# Reading a nanobody's interface with an aspartyl protease

Our starting design is a 118-residue nanobody that rests its CDR2 and CDR3 loops, along with some framework, against an aspartyl protease family protein from Bacillaceae.

Target: MKNLIEEDGVLLTEMAMTNAGNELNLQRVLVNTGVKNTVISSDAALKLGLITDEVDTDNKEVEFIKIGNITIHDFEVGIFSIDELQGYDGILGIDFLKKVGAVINLGSLTLYKANVK

Starting nanobody: QVQLQESGGGLVQAGGSLRLSCAASGTIVSNNINGWYRQAPGKEREFVATIMFLGITNYADSVKGRFTISRDNAKNTVYLQMNSLKPEDTAVYYCAVIDLNGGVYRYWGQGTQVTVSS

Predicted starting complex, target first:
């Protein structure tokens, strides 16, 4: 279970990522069910070894992502500059949320994986 | 197919104002991140402004306080109001859409020339 922060009408989460032996905790990721595709900043992608050059804007597969009790392997993300993402580290879209069976509890401002049998 | 059509460029004296428009078709501007970029002769394209969900905006430091990005969802159009123009604002201005819903794509308009004379 992960506590969300509400800021200016949007929900933010932290997101831990591992790729090519690199670990990074993205601090300000927008949670948005109205967006299909998940994206991260090019700065984060460079630090994770997903790209070697900020001009590489192809989608990339991240080896491991964790948000509280939510985990996923080999997940594809888009990459945009921090300026394009308005200073946010990423946007967590419906592609991620549906695939992991996420629950967003607005009463408690929490994000977690529903129990799946 | 996504198409972006810029208009409103031209010649203006320093201190003047211009309003650029970007009419979008094949995508809905309110569902995307919309942006303006510019490229001066012999320079790389640089970020100018973006507008995101709920009207959240971001600006390059060089234009902050002088330029305002906005959009009209009913007209599916994005605007850049440029005030207090300087000769260093001279560039081709490009509208862009970052489409997070049809794949992860950045679409570009064809550009409109802005020339600021001293």
């Amino acid at each position: 279970m992960k506590n969300l922060i509400e800021e200016d009408g949007v929900l933010l989460t932290e997101m831990a990522m591992t790729n090519a032996g690199n670990e990074l905790n993205l601090q300000r990721v927008l949670v948005n069910t109205g967006v299909k595709n998940t994206v991260i900043s090019s700065d984060a992608a460079l630090k994770l070894g997903l790209i070697t050059d900020e001009v590489d804007t192809d989608n990339k597969e991240v080896e491991f992502i964790k948000i509280g009790n939510i985990t996923i392997h080999d997940f594809e993300v888009g990459i945009f500059s921090i300026d394009e993402l308005q200073g946010y580290d990423g946007i967590l879209g419906i592609d991620f949320l549906k695939k992991v069976g996420a629950v967003i509890n607005l009463g408690s401002l929490t994000l977690y994986k529903a129990n799946v049998k | 197919q996504v198409q972006l059509q810029e208009s409103g460029g031209g010649l203006v004296q320093a201190g003047g104002s211009l309003r650029l428009s970007c009419a979008a078709s094949g995508t809905i501007v309110s569902n995307n991140i919309n942006g303006w970029y510019r490229q001066a002769p012999g320079k790389e394209r640089e970020f100018v402004a973006t507008i995101m969900f709920l009207g959240i905006t971001n600006y390059a430091d060089s234009v902050k306080g002088r330029f305002t990005i906005s959009r009209d969802n009913a007209k599916n159009t994005v605007y850049l109001q440029m005030n207090s123009l300087k000769p260093e604002d001279t560039a081709v201005y490009y509208c862009a859409v970052i489409d997070l819903n049809g794949g992860v794509y950045r679409y570009w308009g064809q550009g409109t020339q802005v020339t600021v004379s001293s």

Numbering is sequential along each chain, with no antibody scheme. CDR3 lies across the target's Val35–Asn37 loop and strand residues Val39 and Phe80. CDR2 and the framework meet the target's short Asp83–Leu85 helix and adjoining Gln86. All structures and binding effects here are computed estimates, untested by experiment.

Each mutant is built on, and compared with, the best design so far: the baseline. Edited residues always belong to the nanobody.

## Where CDR2 and CDR3 meet the target

Asn101 hydrogen-bonds to the target's Lys36 backbone, while Arg106 rests on target Phe80 and forms a salt bridge with Glu84. Would changing both to Tyr improve predicted binding? No, it is a large setback. No reliable pose emerges, so we cannot say which contact fails.

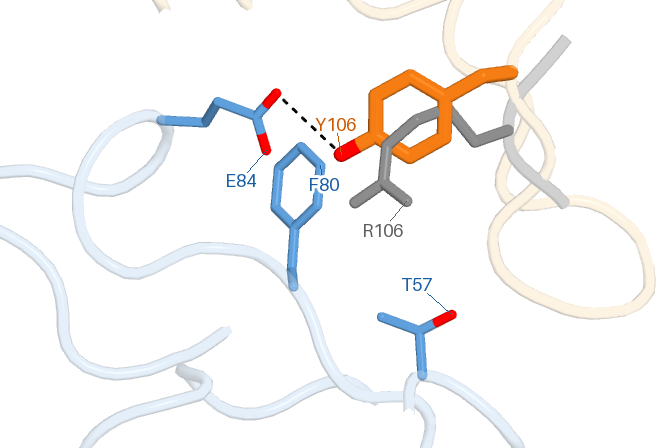
Arg106 to Tyr, with the old side chain gray, the new one orange, and target Thr57, Phe80 and Glu84 blue. Each close-up shows one of several predicted models, with close polar atoms joined by dashes; the description keeps to bonds found in a majority of the models.

Asn58 bonds to the target's Asp83 backbone and touches Gln86. Does Asn58 to Thr, with Asn101 to Glu, strengthen, weaken or preserve binding? It weakens it, by this estimate. Thr58 still touches target Gln86, and Glu101 bonds to Lys36 through its own backbone. Both original side-chain hydrogen bonds vanish, and either loss may matter.

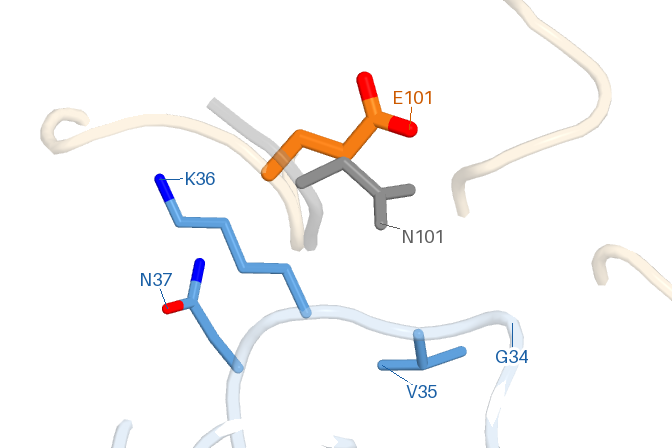
Asn101 to Glu beside target Gly34 through Asn37.

Leu54 grazes target Val10; Leu100 touches target Val35 and pairs backbones with Asn37. Is the predicted effect of changing both to Ile positive, negative or null? Negative. The placement is uncertain, though branching next to the backbone might disturb that pairing.

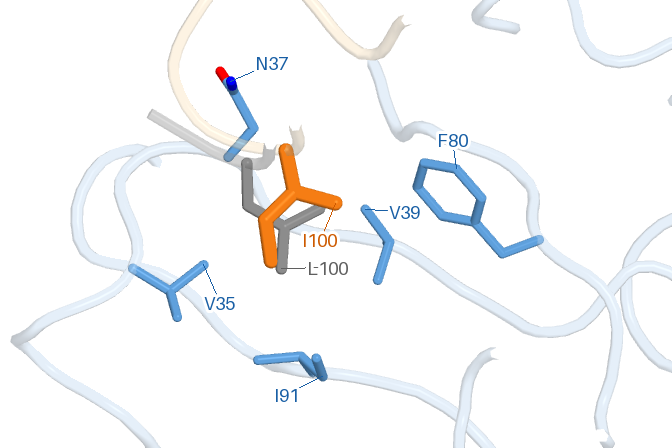
Leu100 to Ile among target Val35, Asn37, Val39 and Phe80.

Ile56 leans on target Gln86 and offers it a backbone hydrogen bond. Is modelled binding better after Ile56 to Val and Leu100 to Gly? No, it is far worse, with no dependable pose. Glycine removes a hydrophobic side chain and may loosen CDR3, but its effect is not isolated.

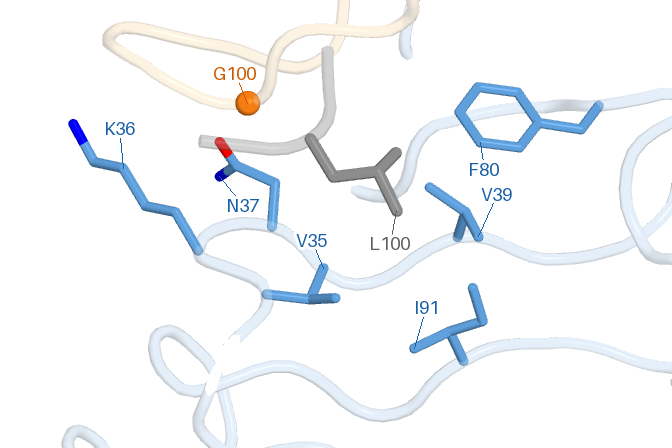
Leu100 to Gly near target Val35, Asn37, Val39 and Phe80.

Return to Arg106, the salt-bridge partner of target Glu84. Does Arg106 to Trp make a weaker or stronger partner? Apparently neither, as predicted, so the baseline stays. Trp106 lies against target Phe80 and Glu84, and its broad ring may compensate here for the lost charge.

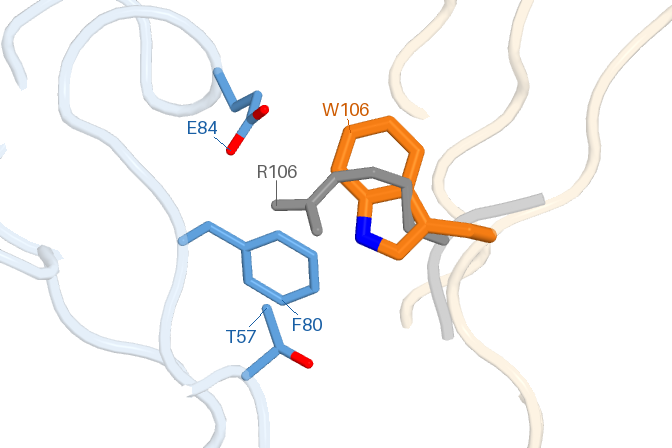
Arg106 to Trp beside target Thr57, Phe80 and Glu84.

Leu100 and Arg106 reach the target's loop and helix, respectively. Would Leu100 to Ser with Arg106 to Met make binding worse or better? Far worse, the prediction says, and it offers no trustworthy pose. Giving up a hydrophobic side chain and a charge together is a plausible cause.

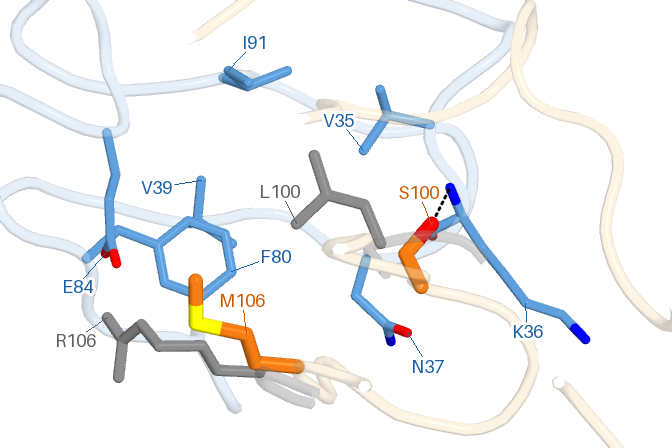
Leu100 to Ser and Arg106 to Met, with target Val35, Asn37, Phe80 and Glu84.

## Around the target's Asn37 and Glu84

Asn31, in CDR1, has no steady target contact; Gly103 bonds through its backbone to target Asn37. Would Asn31 to Ile with Gly103 to Arg improve on the baseline? Yes, a predicted improvement, and both edits carry forward. Neither new residue holds the target steadily. The nanobody's Asn58 gains a backbone bond to target Gln86, but the contacts do not clearly explain the gain.

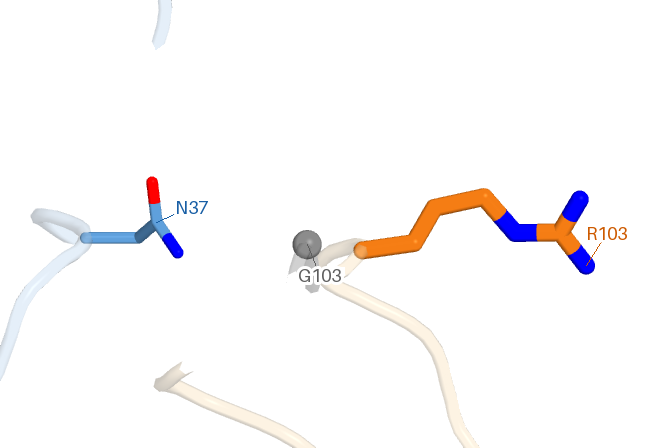
Gly103 to Arg near target Asn37.

Ile56 touches target Gln86, and Asn101 holds the target's Lys36 backbone. What is your estimate for Ile56 to Val with Asn101 to Tyr? Computed binding weakens. Val56 keeps its backbone bond but loses the packing, while Tyr101 bonds to the target's Gly34 backbone instead. Either change could be responsible.

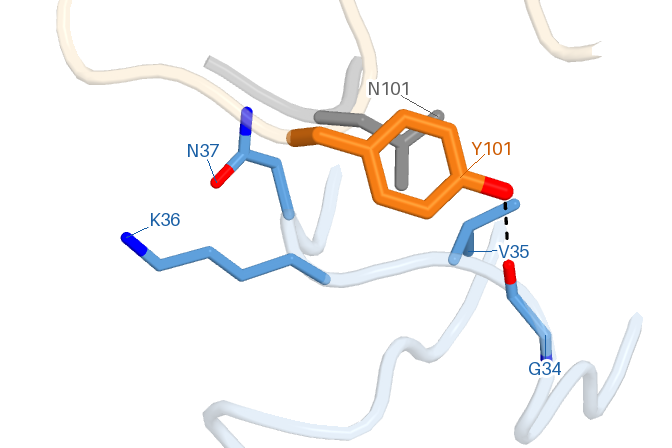
Asn101 to Tyr beside target Gly34 through Asn37.

Arg106 still spans target Phe80 and Glu84. Is the effect of Arg106 to Tyr alone positive, negative or null? Negative for predicted affinity. Tyr106 hydrogen-bonds to target Glu84 but gives up the salt bridge and the Phe80 contact, probably a poor exchange.

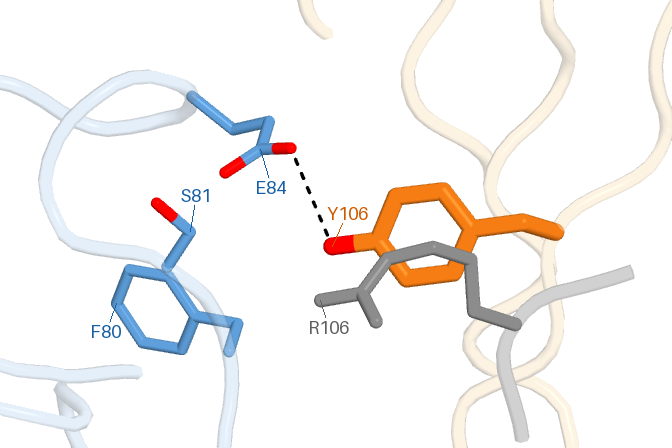
Arg106 to Tyr with target Phe80, Ser81 and Glu84.

Asn58 bonds to target Asp83 and Gln86, while Ile98 sits against target Phe80 and Glu84. Is binding better after Asn58 to Ser and Ile98 to Leu? Better, yes, in the model, and this becomes the baseline. Ser58 loses those bonds but still touches Gln86, and Leu98 keeps the same partners. The nanobody's Leu100 gains contact with target Phe80, and its Val104 with target Val39 and Gly78, suggesting that CDR3 settles more snugly.

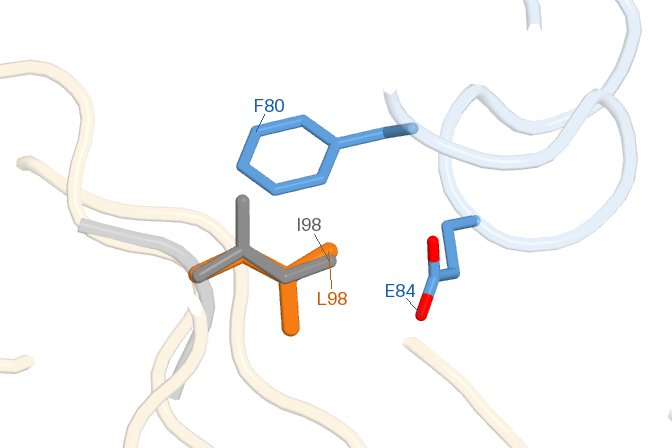
Ile98 to Leu beside target Phe80 and Glu84.

## Along the target's loops and strands

Asn101 still bonds to the target's Lys36 backbone. Does Asn101 to Trp give a weaker or stronger partner? Weaker, it appears from the prediction. Trp101 spreads over target Gly34, Val35, Lys36 and Ile94, but the side-chain hydrogen bond is gone. Broader contact seems not to replace a well-placed amide.

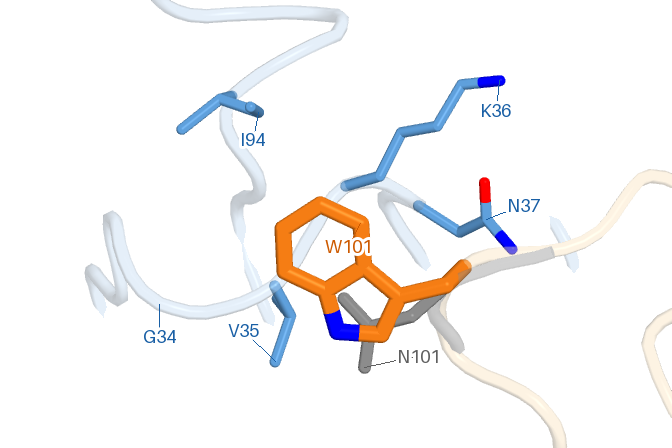
Asn101 to Trp with target Gly34 through Asn37 and Ile94.

Take that same bond and the salt bridge to target Glu84. Would Asn101 to Thr with Arg106 to Leu make binding worse or better? Far worse, by computation, with no settled pose. Threonine may be too short for the bond, and leucine cannot pair with a charge.

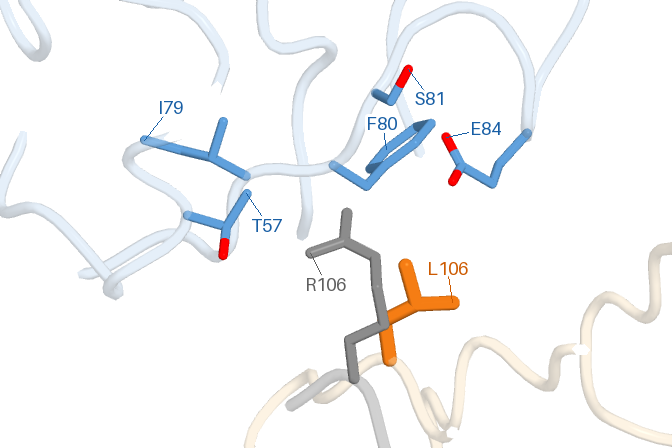
Arg106 to Leu near target Thr57, Phe80 and Glu84.

Met52 touches target Leu85 and Gln86; Leu100 now contacts target Val35, Val39 and Phe80. Would Met52 to His with Leu100 to Val improve our binder? No, a large predicted setback. The pose is unresolved, but a more polar histidine and a shorter valine could each weaken hydrophobic packing.

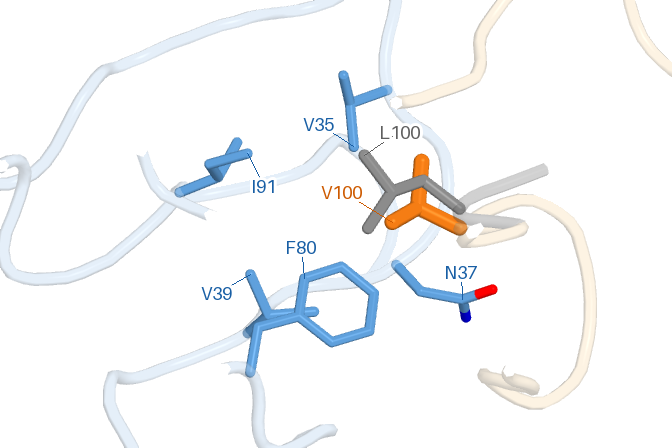
Leu100 to Val among target Val35, Val39, Phe80 and Ile91.

Leu54 skims target Val10, and Ser58 touches target Gln86. Does Leu54 to Tyr with Ser58 to Pro strengthen, weaken or preserve binding? It weakens it greatly, by this estimate. Tyr54 meets target Val10 and bonds to Asn32, but nanobody positions 50, 52, 56 and 58 all lose interactions with target Gln86. Proline may distort the segment that holds it.

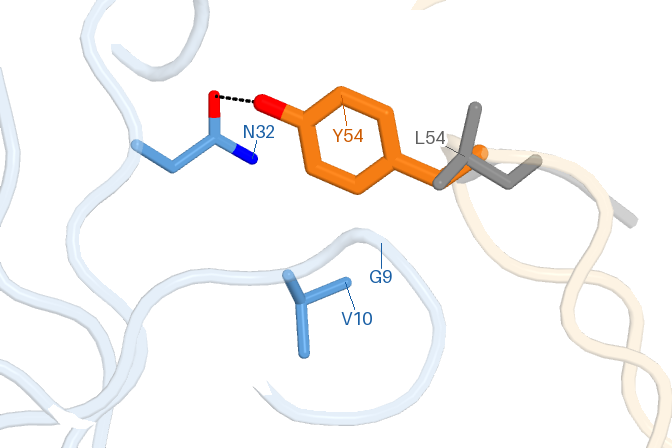
Leu54 to Tyr beside target Gly9, Val10 and Asn32.

## The tip and flanks of CDR3

Gly102 bonds through its backbone to target Asn37. Is the effect of Gly102 to Asp on predicted affinity positive, negative or null? Positive, and the edit joins the baseline. Asp102 only brushes Asn37, which now bonds to the backbone of the nanobody's Asn101. Perhaps replacing a flexible glycine steadies the turn.

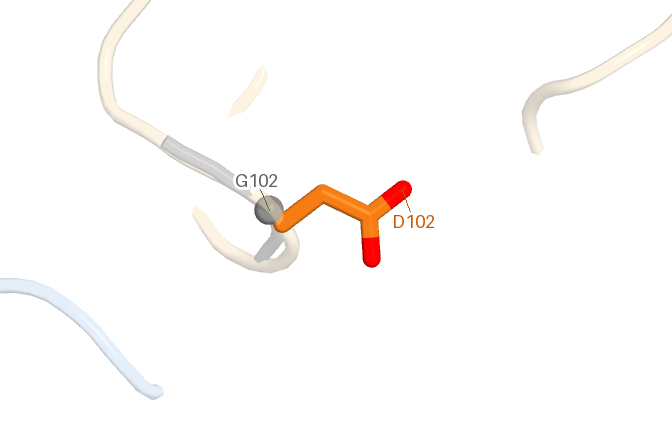
Gly102 to Asp, with no target residue near enough to draw.

Ile56 holds target Gln86 only by its backbone; Asn101 bonds to target Lys36 and Asn37. Is binding better after Ile56 to Ser and Asn101 to Gln? Yes, it is predicted to be, and both are kept. Ser56 adds a side-chain bond to Gln86. Gln101 reaches the backbones of target Gly34 and Lys36, and the nanobody's Leu100 also pairs backbones with Lys36. Either edit's added hydrogen bonding could explain the gain.

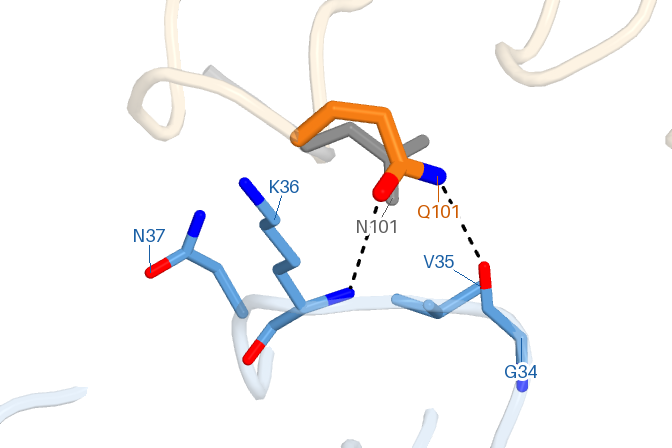
Asn101 to Gln beside target Gly34 through Asn37.

Leu98 rests on target Phe80 and Glu84, while Asp102 hardly reaches target Asn37. Does Leu98 to Phe with Asp102 to Lys give a weaker or stronger partner? Much weaker, as modelled. Without a credible pose, crowding by the ring and the reversed charge remain guesses.

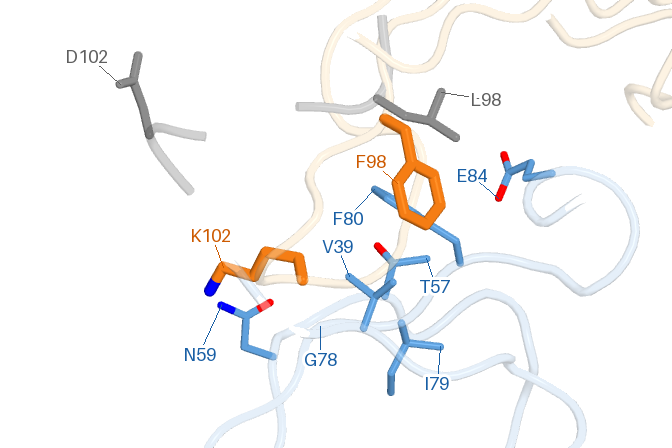
Leu98 to Phe and Asp102 to Lys, laid onto the earlier design's pose, with target Val39, Thr57, Phe80 and Glu84.

Arg106 now touches target Thr57 as well as Phe80 and Glu84. On this baseline, would Arg106 to Trp make binding worse or better? Far worse, in the prediction. Trp106 touches the same residues without the salt bridge. The nanobody's Tyr37 and Thr50 lose packing against target Glu84, and its Gln101 loses the bond to target Gly34. This edit was neutral earlier, so its cost seems to depend on the surrounding design.

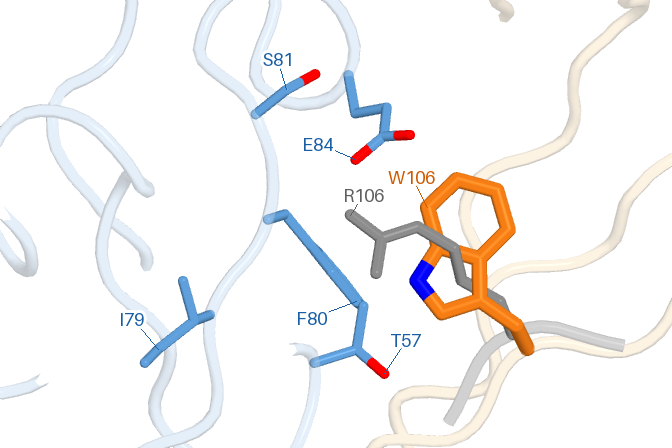
Arg106 to Trp near target Thr57, Phe80, Ser81 and Glu84.

## The whole interface

The best design carries Asn31 to Ile, Ile56 to Ser, Asn58 to Ser, Ile98 to Leu, Asn101 to Gln, Gly102 to Asp and Gly103 to Arg. It is predicted to bind far better than the start, with a confidently modelled interface.

Final nanobody: QVQLQESGGGLVQAGGSLRLSCAASGTIVSININGWYRQAPGKEREFVATIMFLGSTSYADSVKGRFTISRDNAKNTVYLQMNSLKPEDTAVYYCAVLDLQDRVYRYWGQGTQVTVSS

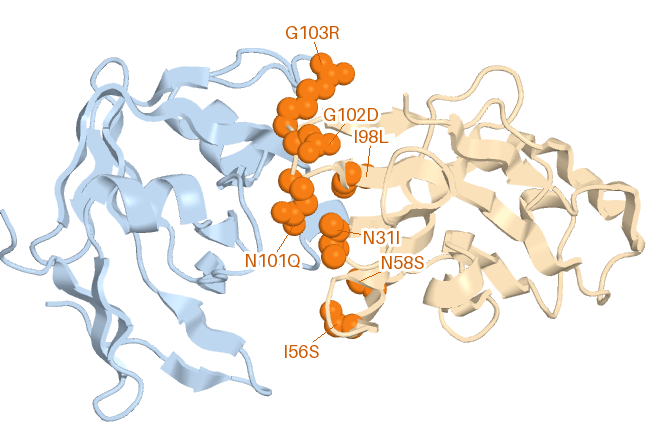
The final complex, with the target pale blue, the nanobody pale orange, and side chains that differ from the start as orange spheres.

So what does this target want? The predictions favor aliphatic CDR3 side chains, Leu98, Leu100 and Val104, over the target's Val35, Val39 and Phe80 patch. They favor an amide at nanobody position 101 facing the target's loop backbone, with Asp beside it at 102. Target Glu84 is best served by the nanobody's Arg106, alongside Tyr37, and target Gln86 by Met52 and the small polar Thr50, Ser56 and Ser58.

The predictions argue against replacing Arg106 or putting an aromatic ring at 101. Replacing Leu100, introducing proline at 58, and combining Phe98 with Lys102 also look unfavorable, although that evidence comes only from paired edits.